Scientist: A tyrosine stands out at this site, one residue from the end of the target, a haloacid dehalogenase-like hydrolase from Enterobacter.

The target is MFDFYDFWCREDNQNDRLQRYMSRFRVDVKNGVPRETLNREYYRQFKGVSCRYLEEMGDEWFRRKPENEFFIESAVSALKSHQRQNMYIVFISGSMLPILSPIAKYLGVTDILCAPLIINDAGELTGEIGLPETIGAGKKDALMTFCRDKEINPADCYA

The starting minibinder is QPPPPVFMVTEWEGVEEAEERLSEEFLFGDLDIIVVLIPLDSKGSDPAERARRYEELKQYSKNVALIRR

Computed backbone of the complex, before any changes:
């Protein structure tokens, strides 16, 4: 998440924005700020940003990643092995689609359960996220909803 | 930088436990991707077949991060 935030700030020539956010984040962590609050603050950084622009930034961010420096090869091999064995793969993450979609597309993963971005009528992020927030117990809630919608028995899922 | 995150292969009720363990290592900047595996060749959610599948998947239960950082 922070590697993408750094990329976005550099593409916008906003180094001060990056430094202020990172400095506040480090202080908040030392002060014991709850993880949910830290996660919400990340998304507030994108208030007013075009959803389409952010998607383009995600695609470019991933495209610039050297495959051998970004992925752990043994993990990718295991994931591909599971796909060959007729395993359906779902990603669950506290991150957002602009970051996750290019990764999932590259790996052949079609379903992502992540932070629900709220987009206004102008196509801009509000800085708020919907429910469930895919952190902590929210990850399980998201999986339960997915299984219900797909008529999958949750007992058939492995993580 | 903390050590790379790990996969856990557990039954679905382990998603929160996997999240808790990953969160302790990922809290401050890594992607927190949990990979959920769903066998497409299961026939009618047979409990015995689920148990056999779970035992097979445990052999792949290695501490492996998907993304380097």
């Amino acid at each position: 998440m922070f590697d993408f935030y750094d990329f976005w700030c550099r593409e916008d020539n906003q180094n001060d924005r990056l430094q202020r956010y990172m400095s506040r984040f480090r202080v908040d962590v030392k002060n014991g700020v709850p993880r949910e609050t830290l996660n919400r603050e990340y998304y507030r950084q994108f208030k007013g940003v075009s959803c389409r622009y952010l998607e383009e930034m995600g695609d470019e961010w991933f495209r610039r990643k050297p495959e051998n420096e970004f992925f752990i090869e043994s993990a990718v091999s295991a994931l591909k092995s599971h796909q060959r064995q007729n395993m359906y793969i779902v990603f669950i993450s506290g991150s957002m689609l602009p970051i996750l979609s290019p990764i999932a597309k590259y790996l052949g993963v079609t379903d992502i359960l992540c932070a629900p971005l709220i987009i206004n009528d102008a196509g801009e992020l509000t800085g708020e996220i919907g429910l469930p927030e895919t952190i902590g117990a929210g990850k399980k809630d998201a999986l339960m909803t997915f299984c219900r919608d797909k008529e999958i028995n949750p007992a058939d899922c492995y993580a | 930088q903390p050590p790379p995150p790990v996969f856990m292969v557990t039954e679905w009720e382990g998603v929160e436990e996997a999240e808790e363990r990953l969160s302790e290592e990922f809290l401050f900047g890594d992607l927190d991707i949990i990979v959920v595996l769903i066998p497409l060749d299961s026939k009618g959610s047979d409990p015995a077949e689920r148990a056999r599948r779970y035992e097979e998947l445990k052999q792949y239960s290695k501490n492996v991060a998907l993304i380097r950082r």

Colleague: That is the target's Tyr158, which the binder meets with a strand and a helix. The same strand pairs with the target's Tyr88, Val90 and Ile92. Every structure and outcome here comes from computation, with no assay behind it.

Scientist: The binder's Pro39 rests against the target's Met87 and Tyr158. Would ordering Pro39 to Ile give me a better binder?

Colleague: No, a worse one is predicted, and the variant cannot be placed reliably. Proline's rigid ring may shape this end of the strand.

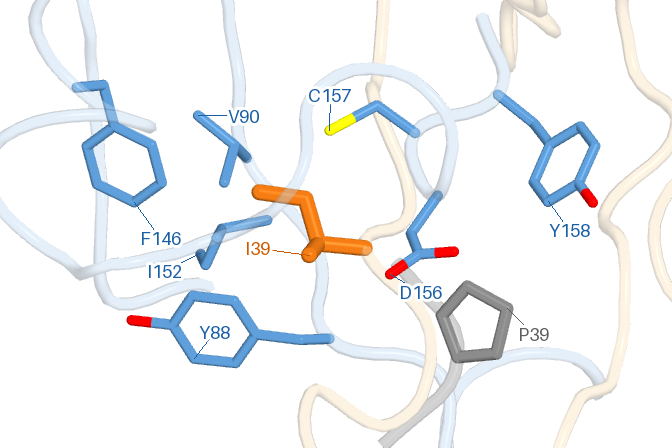
Pro39 to Ile, overlaid on the earlier pose near target Tyr88 and Tyr158, with the old side chain gray, the new orange and target residues blue. These views use one predicted model apiece and draw its polar contacts as dashes; the text goes by what most predictions agree on, which may be fewer bonds.

Scientist: Is binding preserved, improved or reduced following Phe28 to Ile with Ala65 to Gly? Phe28 touches the target's Phe25 and Val29, while Ala65 grazes its Ile72 and Ala75.

Colleague: Preserved, by prediction, so the incumbent, our best design so far, stays. Ile28 meets target Phe2, Phe25, Arg35, Leu38 and Asn39, and Gly65 remains peripheral. This patch apparently needs no aromatic partner.

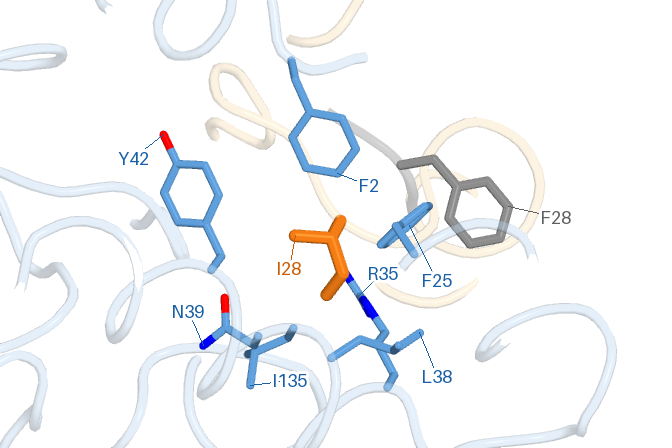
Phe28 to Ile by target Phe2, Phe25 and Leu38, with the old binder overlaid on the new pose.

Scientist: In which direction do Phe28 to Pro, Val35 to Gln and Lys62 to Ser push binding? Phe28 is as before, Val35 lies on the target's Phe91, and Lys62 has no lasting contact.

Colleague: Upward, as modelled, making this the incumbent. Pro28 meets target Phe25, Arg35 and Leu38, Gln35 keeps Phe91, and Ser62 brushes the helix around Ala78. Proline may stiffen the loop, but no substitution is isolated.

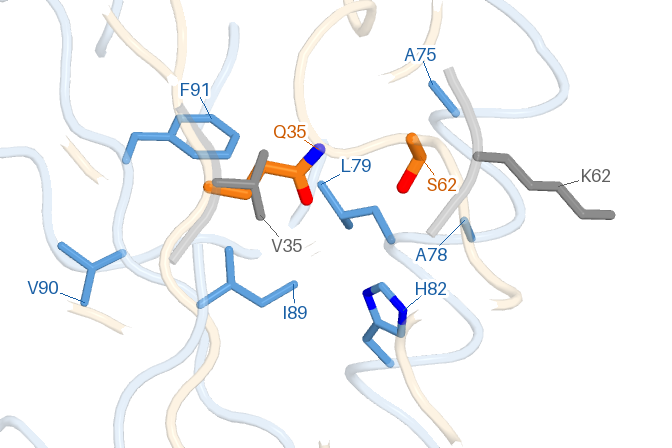
Val35 to Gln and Lys62 to Ser near target Ala78, His82 and Phe91.

Scientist: How do Ile34 to Thr and Tyr60 to His change affinity? Ile34 pairs backbones with the target's Ile92 and touches its Lys139. Tyr60 contacts target His82 and hydrogen-bonds to Gln85.

Colleague: They probably raise it, by prediction, and both carry forward. Thr34 keeps the pairing and leans on Ile92, while His60 has no lasting partner. The binder's Trp12 moves to target His82 and Ala159, and its Glu13 pairs with Ala159. That rearrangement may be the benefit.

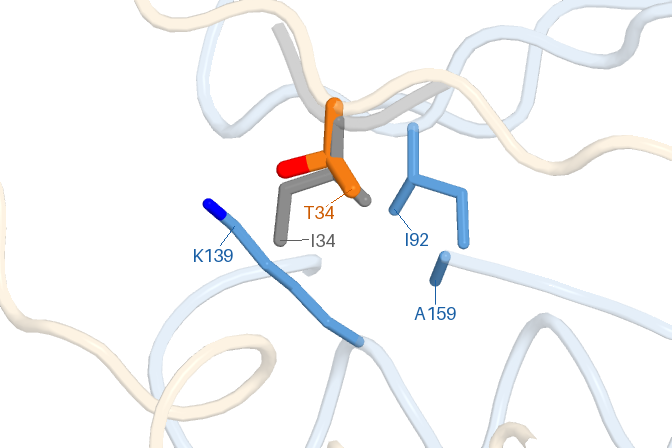
Ile34 to Thr beside target Ile92, Lys139 and Ala159.

Scientist: Asp30 only grazes the target's Met1. Would Asp30 to Ser give me a better binder?

Colleague: No, a worse one is expected. Ser30 gains a backbone hydrogen bond with Met1, but the pose shifts, and Trp12 and Glu13 lose target His82 and Ala159 respectively. Those losses may outweigh the local gain.

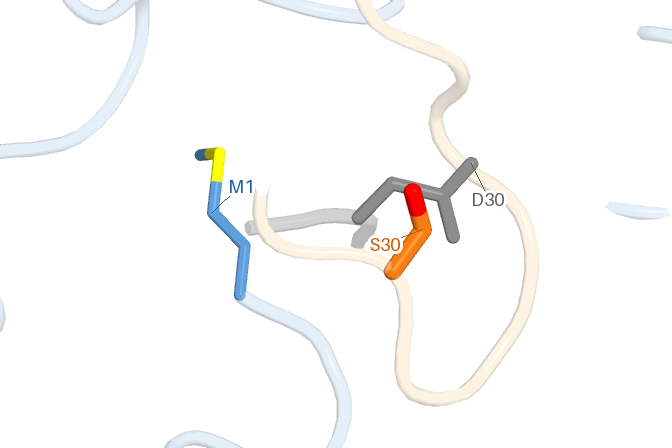
Asp30 to Ser beside target Met1.

Scientist: Pro28 now touches the target's Phe25, Leu38, Asn39 and Tyr42, and Thr34 sits on its Ile92. Is binding preserved, improved or reduced following Pro28 to Ala with Thr34 to Trp?

Colleague: Reduced, in the prediction. Ala28 loses the patch, while Trp34 keeps the backbone pairing but turns to target Lys139. Either a looser loop or added bulk could be responsible.

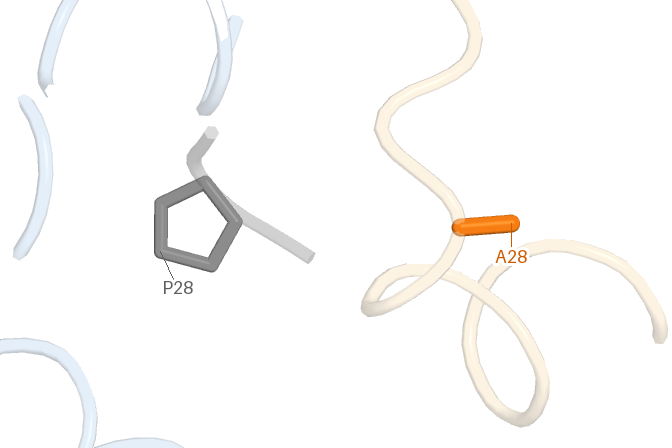
Pro28 to Ala, with the old binder overlaid on the new pose and no target residue close enough to draw.

Scientist: Phe26's backbone hydrogen-bonds to the target's Arg35, and Tyr54 rests on its Tyr158. Which way do Phe26 to Tyr and Tyr54 to Trp push binding?

Colleague: Downward, as computed. Tyr26 trades that bond for contact with target Phe25, and Trp54 stays on Tyr158. The larger side chains may fit less well, though their effects are inseparable.

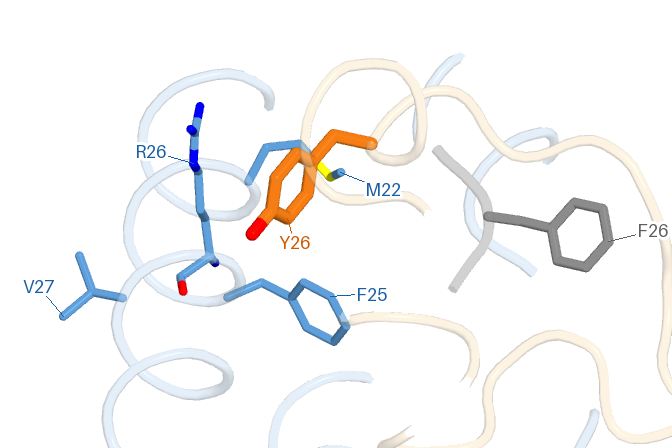
Phe26 to Tyr near target Met22 and Phe25, with the old binder overlaid on the new pose.

Scientist: How do Arg21 to Gln and Phe26 to Glu change affinity? Arg21 hydrogen-bonds to the backbone of the target's Ala159, and Phe26 has its bond to target Arg35.

Colleague: They are predicted to lower it. Neither replacement holds a contact, and the pose shifts. Glutamine lacks arginine's reach and charge, which plausibly suit the target's chain end.

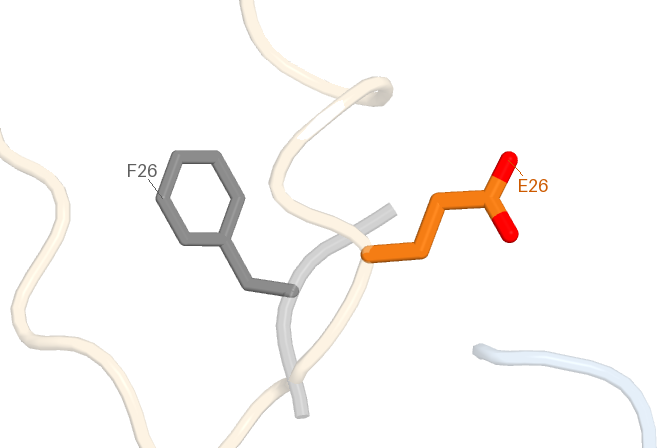
Phe26 to Glu, with the old binder overlaid on the new pose and no target residue within drawing range.

Scientist: Leu66 pairs backbones with the target's Ile72 and nestles among its Ala75, Val76, Leu79 and Phe91. Would ordering Leu66 to Phe give me a better binder?

Colleague: No, it is modelled as worse. Phe66 reaches target Phe71, Phe91 and Leu107 but loses the backbone pairing. The ring seems too bulky to sit as leucine does.

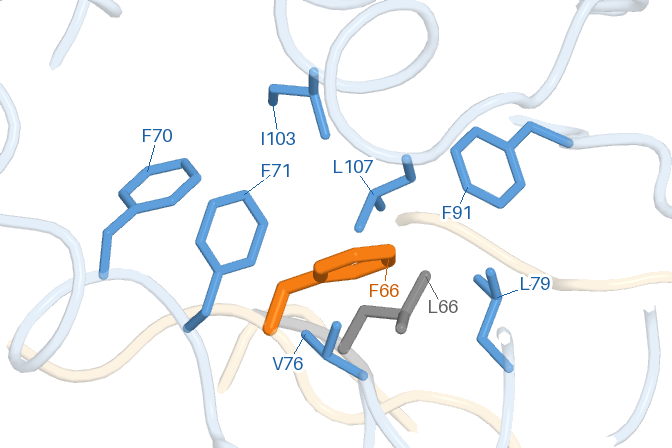
Leu66 to Phe among target Phe71, Val76, Leu79, Phe91 and Leu107.

Scientist: Leu31 touches the target's Ile99, and Tyr54 its Tyr158. Is binding preserved, improved or reduced following Leu31 to Glu with Tyr54 to Phe?

Colleague: Greatly reduced, by prediction. Glu31 leaves Ile99 and hydrogen-bonds to target Met1 and Ser95, while Phe54 keeps Tyr158. A charge in hydrophobic surroundings is the likelier cause, though it isn't tested alone.

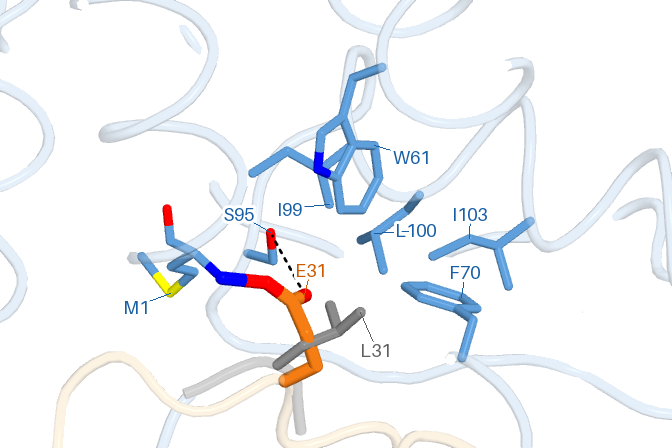
Leu31 to Glu near target Met1, Ser95 and Ile99.

Scientist: In which direction do Glu13 to Val, Leu22 to Gln and Pro28 to Phe push binding? Glu13 pairs with the target's Ala159, Leu22 skims its Gly136, Lys139 and Ala159, and Pro28 occupies the Phe25 patch.

Colleague: Downward, in the model. Val13 and Gln22 make no lasting contact, and Phe28 meets only target Phe2 and Phe25. The binder's Val9 replaces its Val15 in pairing with target Cys157, suggesting that this segment slips out of register.

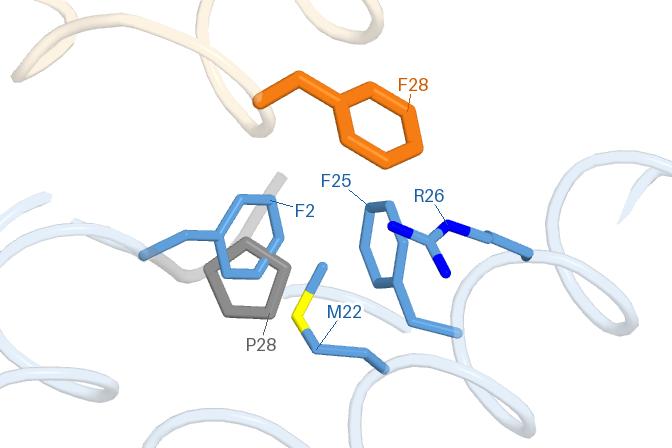
Pro28 to Phe near target Phe2 and Phe25, with the old binder overlaid on the new pose.

Scientist: How do Trp12 to Val, Pro28 to Asp and Gln35 to Ile change affinity? Trp12 touches the target's His82, Tyr158 and Ala159, Pro28 its Phe25 patch, and Gln35 its Phe91.

Colleague: The prediction is a large drop, with no trustworthy pose to read contacts from. Losing tryptophan's broad surface or charging the patch could each contribute.

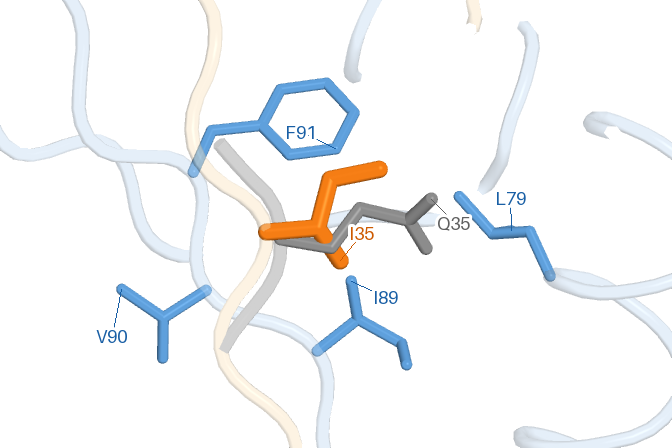
Gln35 to Ile near target Leu79, Ile89 and Phe91.

Scientist: Phe7 now has no stable partner, and Ile67 lies against the target's Phe70 and Phe71. Would Phe7 to His with Ile67 to Val give me a better binder?

Colleague: Yes, a better one is predicted, and it becomes the incumbent. His7 stays unengaged and Val67 keeps both rings. The binder's Gln1 gains hydrogen bonds to the target backbone around Phe71, but the substituted residues' own contacts don't explain the gain.

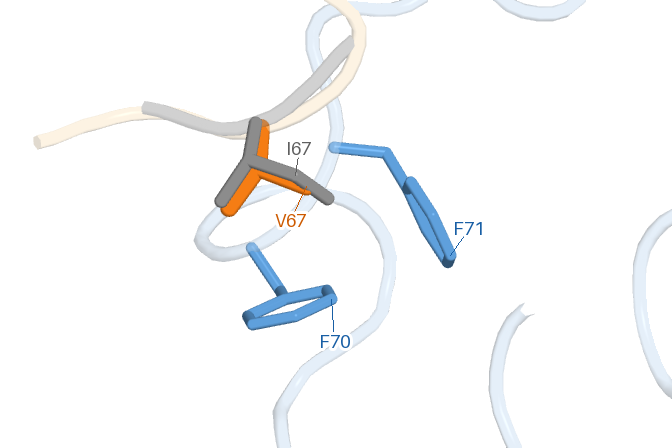
Ile67 to Val against target Phe70 and Phe71.

Scientist: Tyr54 still rests on the target's Tyr158. Is binding preserved, improved or reduced following Tyr54 to Leu?

Colleague: Improved, as computed, so this is the new incumbent. Leu54 keeps Tyr158, and the binder's Arg53 joins it there. A compact aliphatic side chain may settle better against the ring. That fits the Trp and Phe variants, although both carried other substitutions.

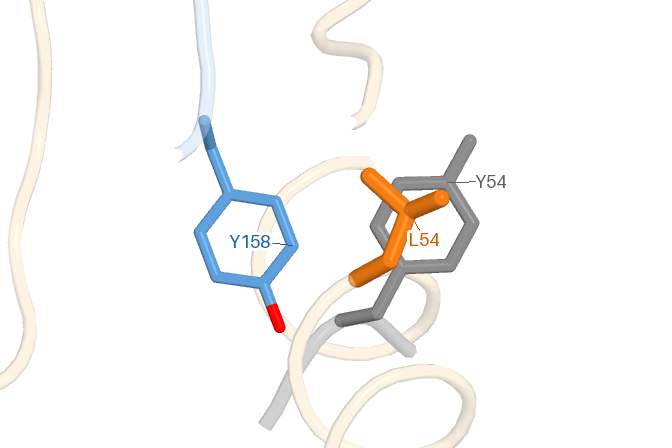
Tyr54 to Leu against target Tyr158.

Scientist: Gln1 holds no steady contact in this incumbent, while Gly29 pairs backbones with the target's Met1 and Phe2. Which way do Gln1 to Ser and Gly29 to Arg push binding?

Colleague: Sharply downward, by prediction. Neither new residue engages, and the binder's Asp30 takes over bonding to Met1. The loop may need glycine's backbone freedom, though Ser1 cannot be ruled out.

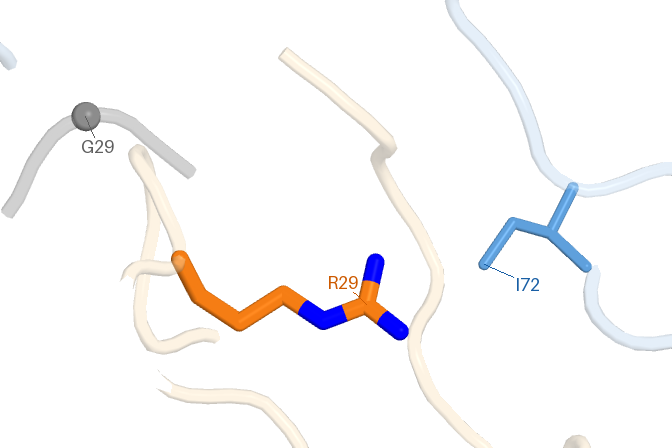
Gly29 to Arg with target Ile72, the old binder overlaid on the new pose.

Scientist: Asp32 hydrogen-bonds to the target's Ser93 and Gly94 and forms a salt bridge with its Lys139. Leu40 pairs backbones with target Asn86 and touches Tyr88. How do Asp32 to Gly and Leu40 to Arg change affinity?

Colleague: They probably leave predicted affinity unchanged, so the incumbent stays. Gly32 gives up those polar bonds, while Arg40 keeps leucine's contacts. The bonds may barely repay the cost of shedding water, or gains elsewhere may compensate.

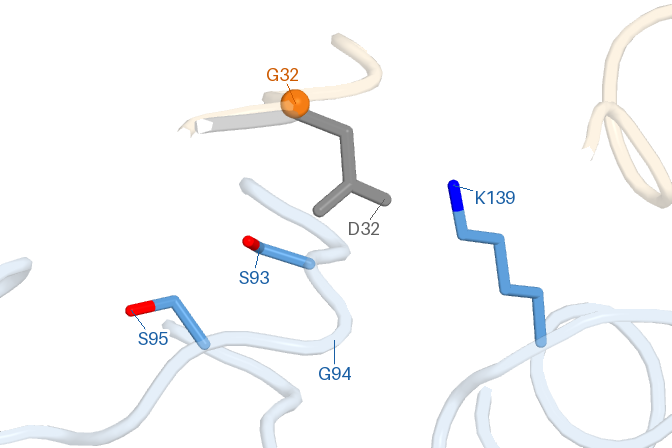
Asp32 to Gly near target Ser93, Gly94 and Lys139.

Scientist: Which design is best overall?

Colleague: The Leu54 variant, which also carries His7, Pro28, Thr34, Gln35, His60, Ser62 and Val67. It is predicted to bind far better than the start, with a confidently modelled interface.

Its sequence is QPPPPVHMVTEWEGVEEAEERLSEEFLPGDLDITQVLIPLDSKGSDPAERARRLEELKQHSSNVALVRR

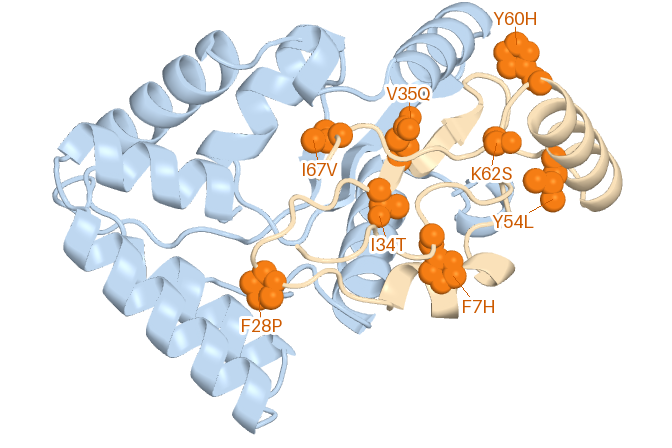
The final complex, with the target pale blue, the binder pale orange and side chains that differ from the start as orange spheres.

Scientist: So what does this target want?

Colleague: The predictions favor a binder strand, positions 34 to 40, paired along the target's Asn86 to Ile92. Single substitutions support Pro39 and Leu54 against target Tyr158, Leu66 in the hydrophobic pocket by target Val76, and Asp30 in the loop near target Met1.

Grouped substitutions more tentatively favor Pro28 on the target's Phe25 patch, flexible Gly29, hydrophobic Leu31 by target Ile99 and small Thr34. They also favor keeping Trp12, Glu13 and Arg21 around the target's chain end. The binder's Asp32 and Leu40 appear replaceable, at least together.

The predictions argue against aromatic bulk at binder positions 54 and 66, acidic side chains on hydrophobic patches, and new local hydrogen bonds that come with a displaced binder.